Substitutions in a minibinder against CyaY

The target is the iron-sulfur cluster assembly protein CyaY from Aquabacterium.

Target sequence: MPIPATPAETGAVSPSVATLSDVQYHEAVQAALSRIERTVDRWLEDDVIDIDGARTGNMLTLSLPDRSQLIVNAQPPLQELWLAARRGGFHFKLDATGAWRDSRSGQEFFALLSECASEQSRVTLQF

Starting binder sequence: MSFEEVEKKIIIVLRILKEKGLDELYEQFARQFKIAAKSGDPEILEAILEQAQEVLEVIKKMR

Co-folded model of the target and the binder:
């Protein structure tokens, strides 16, 4: 009797990212903070704008030329990423695609950060 | 809300975080508050206050 054909290789089940381990959360936070840091460093290199980024633990403070601030901070007990800007305070969770989404509006974190930075600097900026 | 009113509310939240033994959160918000207060912009302080109050609410509910 032939053995029933079974797929020799089942790809990994498409993961439902409903729950994060602490490691996955921390890695996603560090990726976001590093992207911001690289971006503001490149803008300084390219004479686009002089934004100073200062990292303290899981918090990144951006100081714009007029001394206004954007503050990005991790909230591990909530598994969230938080943005404080002149526009207001915002909270983001990772969605199933790996994007940080505002808990109220669904807006993506880097899109909102770009809007807030553009408003406060009066220069069009995209992170 | 005035700058002074926001400052007073943030100080109350910081005291609660300390009393609950949430030292890492206390240090993070205290540092945020100190940096933002240098700007003199109450809108940033209000954003920080809102975030701090929401953390306290979530921590209460997790119990």
């Amino acid at each position: 009797m032939p053995i029933p054909a079974t797929p020799a290789e089942t790809g990994a089940v498409s993961p439902s990212v409903a729950t994060l381990s602490d490691v996955q959360y921390h890695e996603a936070v560090q990726a976001a903070l590093s992207r911001i840091e690289r971006t503001v460093d490149r803008w300084l290199e390219d004479d686009v704008i002089d934004i100073d980024g200062a990292r303290t633990g899981n918090m990144l403070t951006l100081s714009l030329p007029d001394r206004s601030q954007l503050i990005v901070n991790a909230q591990p007990p909530l598994q969230e990423l938080w943005l404080a800007a002149r526009r207001g305070g915002f909270h983001f969770k990772l969605d199933a695609t790996g994007a940080w989404r505002d808990s109220r509006s669904g807006q993506e974190f880097f899109a909102l950060l770009s809007e807030c930075a553009s408003e406060q600097s009066r220069v069009t900026l995209q992170f | 809300m005035s700058f002074e009113e926001v400052e007073k509310k943030i100080i109350i939240v910081l005291r609660i975080l300390k009393e609950k033994g949430l030292d890492e959160l206390y240090e993070q918000f205290a540092r945020q508050f100190k940096i933002a207060a240098k700007s003199g912009d109450p809108e940033i302080l209000e954003a920080i206050l809102e975030q701090a109050q929401e953390v306290l609410e979530v921590i209460k509910k997790m119990r």

Every structure and binding outcome here is a computed prediction, and nothing has been measured.

What does E to T at position 54 do to the starting binder, our first reference? In the binder's third helix, E54 hydrogen bonds to the target's H91 and forms a salt bridge with its R104. The substitution is predicted to be harmless, but it brings no gain and is not kept. T54 rests against H91 without either bond, which suggests that these polar links are replaceable.

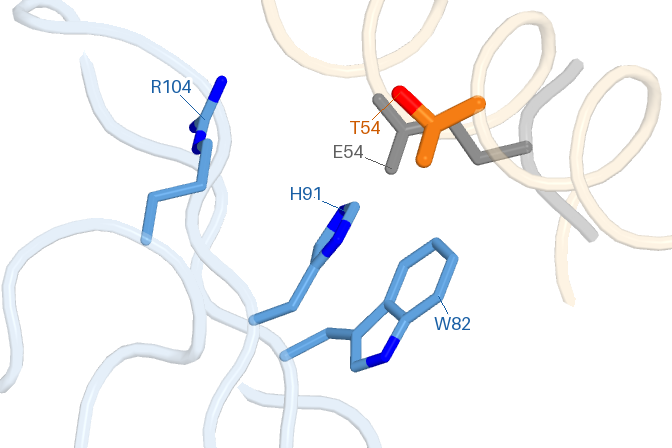
E to T at position 54 is shown beside target W82, H91 and R104, with the old side chain gray, the new one orange and target residues blue. Each close-up shows one of several predicted models, with close polar atoms joined by dashes; some don't hold up in repeat predictions, and the text doesn't count them.

How does the binder fare with A to V at position 47 and Q to K at position 51? Both lie in helix 3, where A47 touches target A84 and G88, and Q51 lies against target W82 and hydrogen bonds to the backbone of L83. By the model, this variant is less likely to bind. It has no reliable placement on the target, so new contacts cannot be read. Crowding at 47 and a lost bond at 51 are both plausible causes.

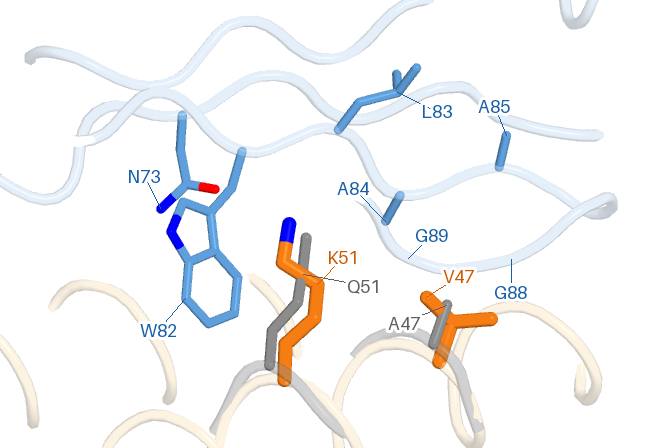
A to V at position 47 and Q to K at position 51 appear near target W82, L83, A84 and G88.

What follows from A to Q at position 47 with V to L at position 55? A47 sits against target A84 and G88, and V55, two helical turns along, meets target W82. The pair is predicted to be harmful, and the binding arrangement becomes uncertain. Glutamine may be too long for a site so near the target's backbone, although the leucine could also be responsible.

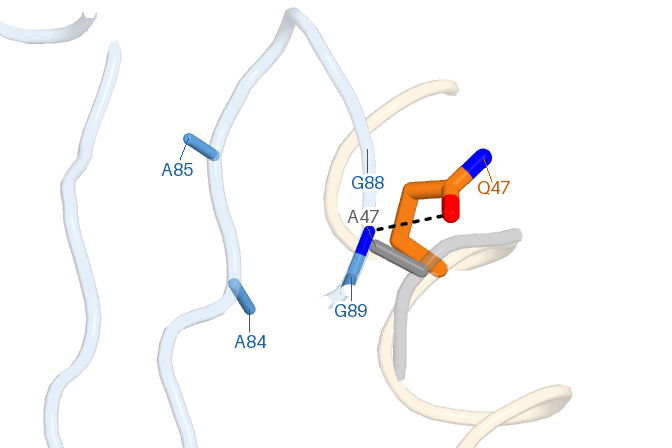
A to Q at position 47 is drawn with target A84, A85, G88 and G89.

What about V to I at position 55 with V to Y at position 58? V55 touches target W82, while V58, further along helix 3, has no consistent partner. The model makes this design more likely to bind, and it becomes the reference. I55 stays on W82 and Y58 reaches target L78. Elsewhere, binder E24 and I44 gain contacts with target P76 and A84, respectively, and binder E50 hydrogen bonds to the backbone of target G89. A wider hydrophobic patch is a reasonable explanation, with neither substitution tested alone.

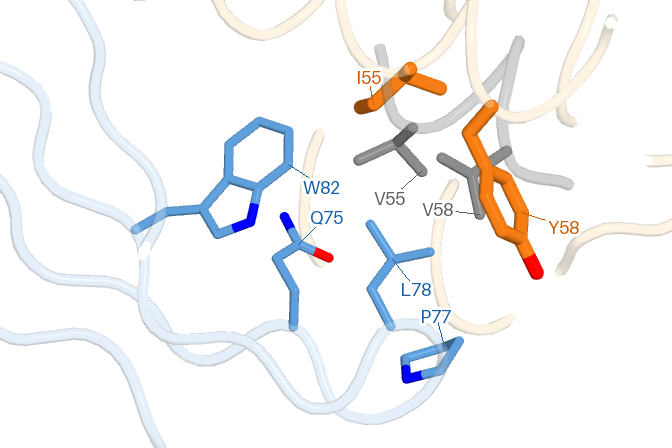
V to I at position 55 and V to Y at position 58 are shown with target Q75, P77, L78 and W82.

How do two aromatic substitutions, E to Y at position 24 and Q to F at position 51, affect the prediction? E24, in helix 2, lies against target P76 and P77, and Q51 has its W82 contact and its bond to the target's L83 backbone. Together they are predicted to be very harmful. No dependable complex emerges. Phenylalanine cannot make the glutamine's hydrogen bond, which may matter, but the tyrosine's share is unknown.

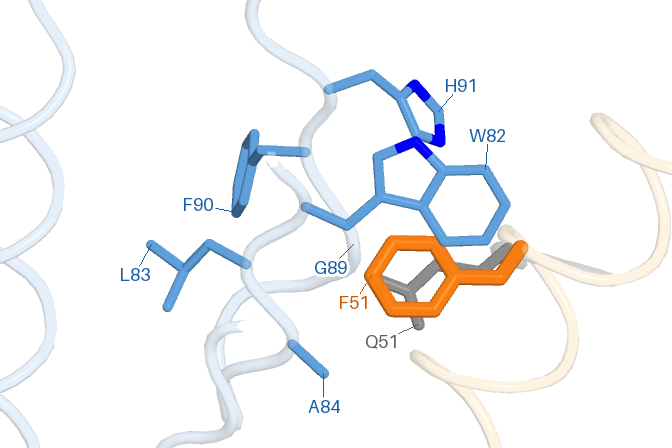
Q to F at position 51 is seen among target W82, L83, F90 and H91.

Suppose the same sites take E to F at position 24 and Q to K at position 51: what then? Again the old residues touch the target's two prolines and its W82 and L83. Binding is far less likely by the model, which cannot place the binder with confidence. Lysine has now appeared at 51 in two unfavorable pairs, casting suspicion on a positive charge there without isolating it.

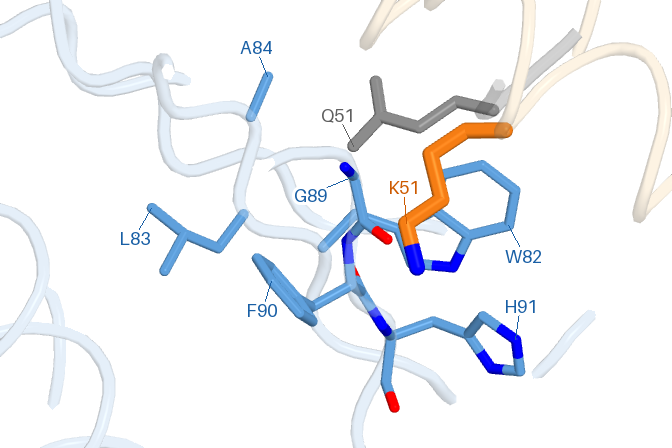
Q to K at position 51 is shown near target W82, L83 and G89, with the variant laid onto the reference's pose.

What happens with I to L at position 44, which only moves a branch in the side chain? I44, early in helix 3, rests on target A84 and A85. This substitution is predicted to be very helpful and enters the reference. L44 touches the same alanines, while contacts shift in the binder's helix 2: F29 meets target W82, I35 meets target I71, and Q32 leaves target M59. The local contacts do not explain so large a gain. Leucine may suit the helix better or let both helices settle more closely onto the target's strands.

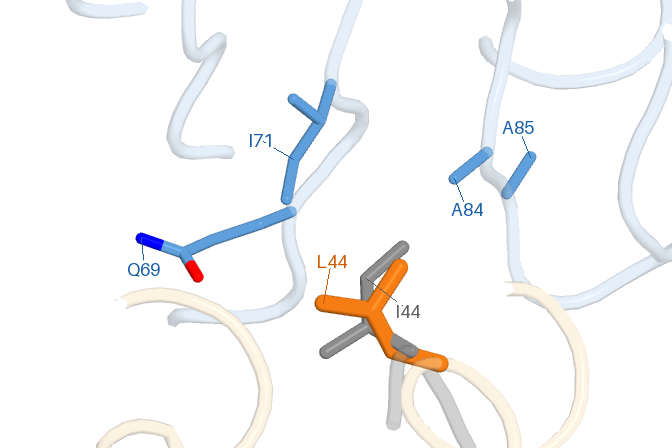
I to L at position 44 is drawn beside target Q69, I71, A84 and A85.

What is the effect of Q to V at position 51 alone? In this reference Q51 touches target W82 and G89 and keeps its bond to the L83 backbone. Valine is predicted to be very harmful, leaving no trustworthy binding arrangement. It is short, branches close to the backbone and lacks a polar group, so it probably offers neither the reach nor the bonding of glutamine.

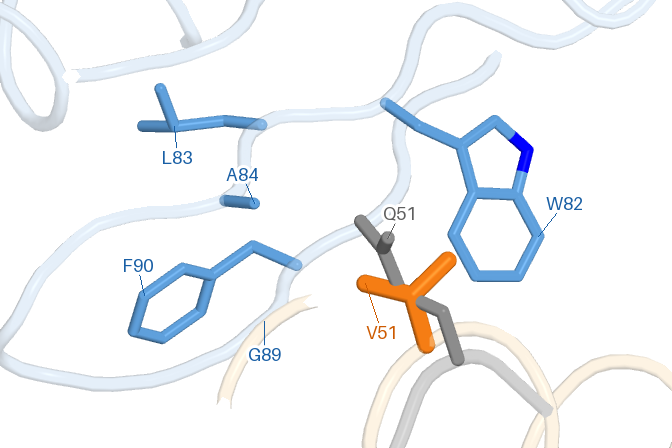
Q to V at position 51 appears with target W82, L83, A84 and G89.

Where do Q to I at position 32 and A to M at position 47 lead? Q32, in helix 2, touches target I71 and hydrogen bonds to N73, and A47 still faces target A84 and G88. The variant is much less likely to bind, by the model, and its contacts are unresolved. Isoleucine gives up a hydrogen bond, while methionine may crowd a close approach. Every enlargement of A47 has fared poorly, though always alongside another substitution.

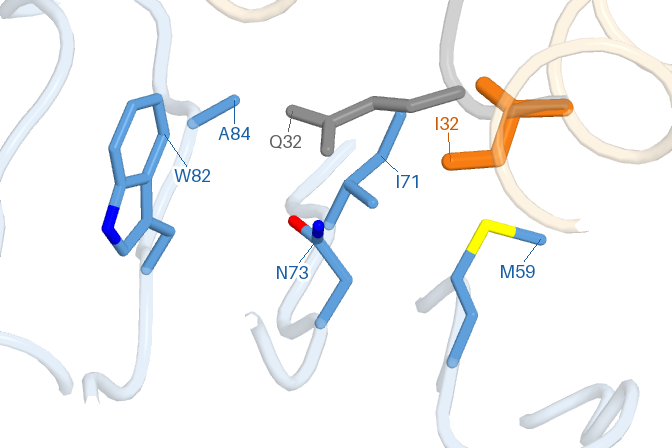
Q to I at position 32 is shown with target M59, I71 and N73.

What comes of E to D at position 24 and L to G at position 25? E24 now touches target P77, and L25 only grazes target Q75 and P77. The prediction is that the pair is very harmful. D24 has no lasting contact, G25 makes a backbone hydrogen bond to Q75, and binder E54 loses its salt bridge to target R104. Glycine and aspartate both favor helices less than the residues they replace, so helix 2 may be destabilized. A residue with little target contact can still support the fold.

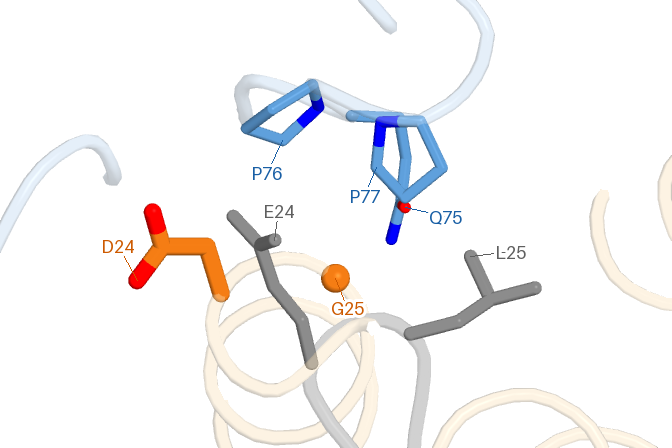
E to D at position 24 and L to G at position 25 are drawn near target Q75, P76 and P77.

How does the model respond to Q to W at position 28 with D to W at position 41? Q28 is linked to target N73 by a backbone hydrogen bond, and D41, in the loop before helix 3, forms a salt bridge with target R86. It finds binding far less likely and settles on no clear complex. The lost charge pair or the bulk of either tryptophan could account for this.

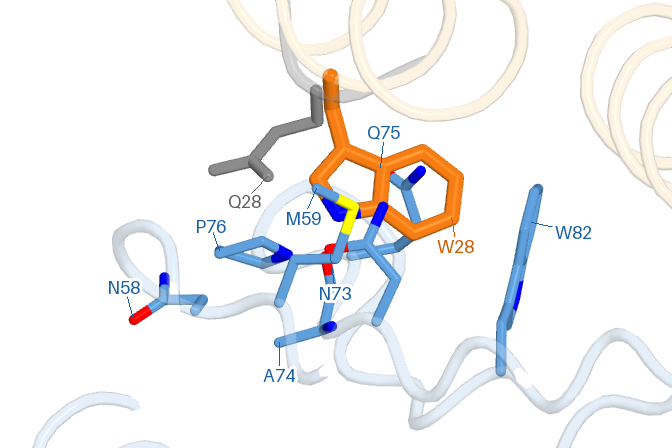
Q to W at position 28 is seen near target M59, N73 and Q75, with the variant laid onto the reference's pose.

And Q to I at position 51? The glutamine contacts target W82 and G89 and bonds to the L83 backbone. Isoleucine is predicted to be harmful, though less so than valine. I51 lies against target W82, A84 and G89 but makes no hydrogen bond. Added nonpolar contact apparently does not make up for a well-placed amide.

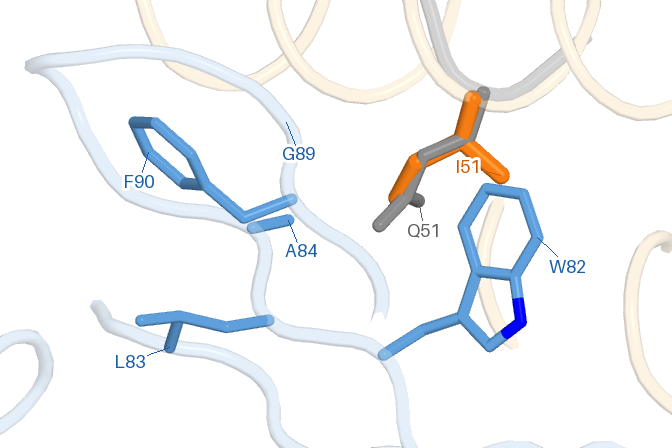
Q to I at position 51 is drawn among target W82, L83, A84 and G89.

What does removing a charge by E to Q at position 43 do? E43, near the start of helix 3, lies along target R86 and forms a salt bridge with it. The substitution is predicted to be helpful and is carried into the reference. Q43 keeps the contact without the salt bridge, so the contacts alone do not explain the gain. Since binder D41 also pairs with R86, a second nearby acid may add more repulsion within the binder than attraction to the target.

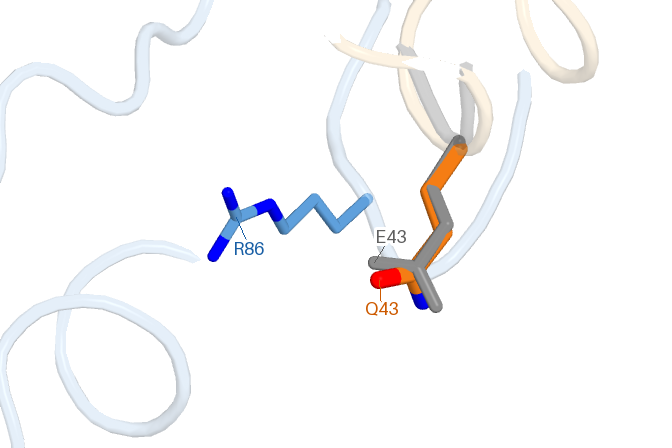
E to Q at position 43 is shown beside target R86.

How do R to N at position 31 and I to W at position 35 turn out? In helix 2, R31 covers target T56 and M59, and I35 touches target M59 and I71. By the model, the design is far less likely to bind. N31 has no stable contact, and W35 lies on target T61 and Q69. Losing the arginine's long side chain may uncover useful surface, or the tryptophan may push the helix out of position.

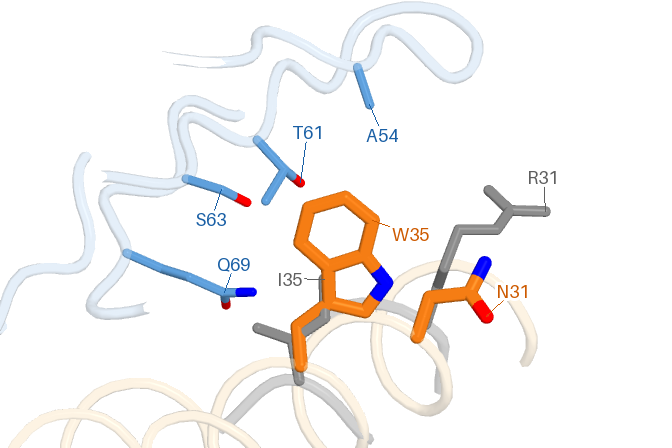
R to N at position 31 and I to W at position 35 appear with target A54, T61, S63 and Q69, with the old binder laid onto the new pose.

What results from Q to M at position 28 and F to Y at position 29? Q28 has its backbone hydrogen bond with target N73, and F29 touches target W82. The pair is predicted to be helpful, giving a new reference. M28 lies against N73, and Y29 hydrogen bonds to target Q75. Binder Q32 regains target M59, while binder I35 moves from M59 to T61 and Q69. Binder E24 loses target P77, and binder A47 loses target A84. The new hydroxyl, the methionine's nonpolar surface and this resettling could each contribute.

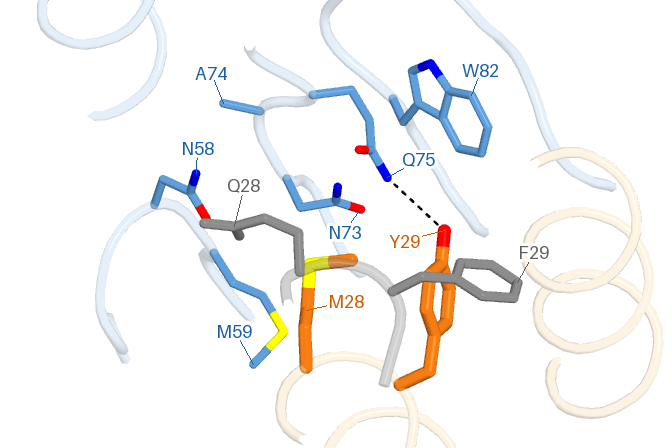
Q to M at position 28 and F to Y at position 29 are shown with target M59, N73, Q75 and W82.

What if the amide is kept on a shorter side chain, with Q to N at position 51? Q51 still touches target W82 and G89 and bonds to the L83 backbone. The model rates this variant less likely to bind. Yet N51 keeps all those contacts and adds a hydrogen bond to target H91. Binder A47 and E54 gain contact with target A84 and H91, respectively, while binder I35 loses target Q69. The contacts give no clear explanation, though reaching L83 with a shorter side chain may tilt the binder.

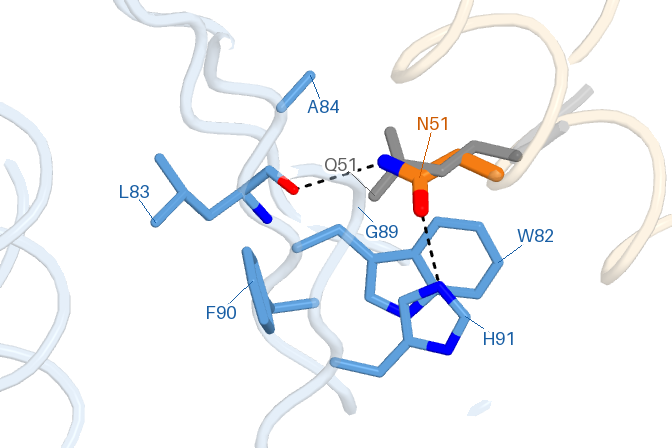
Q to N at position 51 is drawn with target W82, L83, G89 and H91.

How does I to S at position 35 compare with the reference? I35 now rests on target T61 and Q69. Serine is predicted to be very harmful. S35 hydrogen bonds to Q69 and binder I48 gains target I71, but binder Q32 loses its bond to target N73. A small polar group seems a poor exchange for hydrophobic coverage. With the earlier tryptophan pair, this suggests a preference for a medium-sized nonpolar residue.

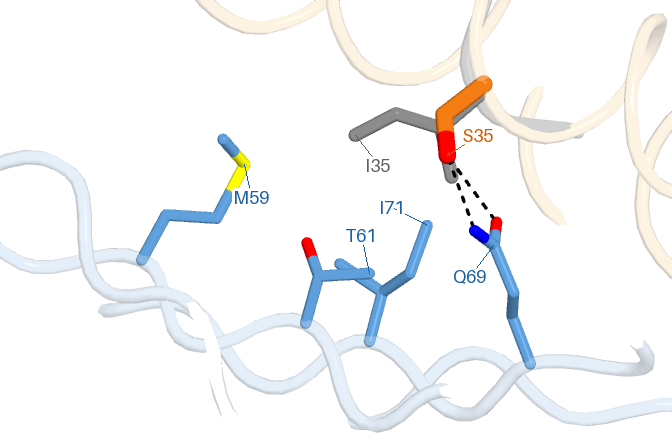
I to S at position 35 appears beside target M59, T61, Q69 and I71.

What happens when Q to N at position 51 is joined by K to R at position 61? Q51 has its contacts with target W82, G89 and L83, while K61, near the end of helix 3, has no regular partner. The combination is predicted to be harmful. R61 also finds no partner, and N51 touches W82 and bonds to L83 and H91 but leaves G89. Binder E54 gains contact with H91, while binder I35 and D41 no longer lie against target Q69 and R86. The resemblance to asparagine alone points to position 51 as the likely cause.

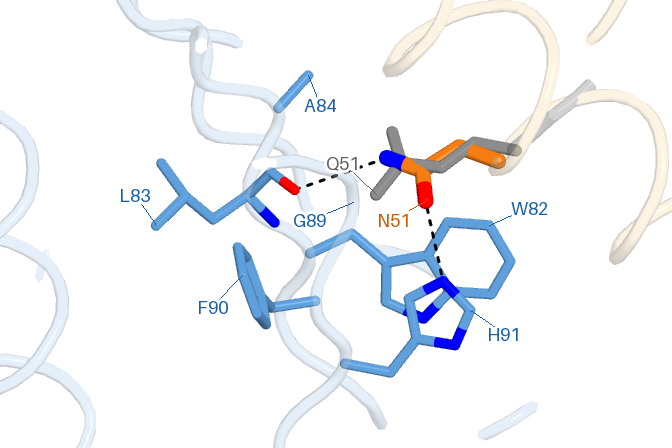
Q to N at position 51 is shown among target W82, L83, F90 and H91.

The best design is the reference reached with M28 and Y29, which also carries Q43, L44, I55 and Y58. By the model, it is far more likely to bind than the starting binder, and its interface is predicted with confidence.

Final binder sequence: MSFEEVEKKIIIVLRILKEKGLDELYEMYARQFKIAAKSGDPQLLEAILEQAQEILEYIKKMR

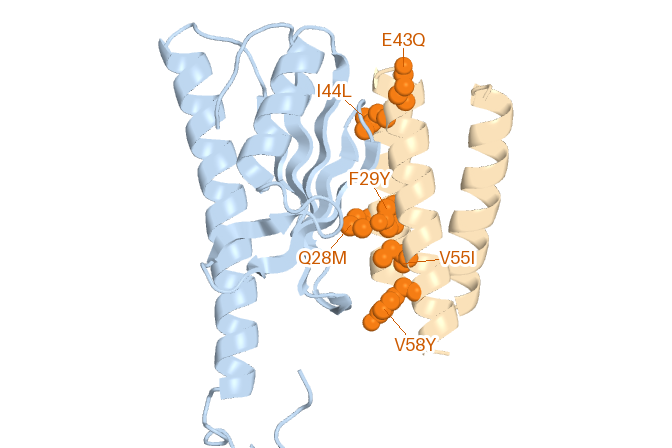
The whole final complex is shown with the target pale blue, the binder pale orange and the side chains that differ from the start as orange spheres.

The predictions favor two binder helices laid across the target's strands. On helix 3, they favor glutamine at 51, touching target W82 and bonding to the L83 backbone, over every replacement tried, even asparagine. Leucine at 44, over target A84 and A85, gives the largest predicted gain from one substitution. I55 and Y58 are favored together against target W82 and L78, and position 47 probably needs to stay small beside target G88. At target R86, the preferred arrangement has an acidic D41 with a neutral Q43, while position 54 tolerates threonine.

On helix 2, the predictions favor M28 and Y29 together at target N73 and Q75, and a medium-sized hydrophobic residue at 35 over target T61 and Q69. Paired trials also support keeping the long R31 over target T56 and M59, and the Q32 amide bonded to target N73. The predictions disfavor serine at 35 and, with less certainty about the cause, tryptophans at 28, 35 and 41 and helix-weakening residues at 24 and 25.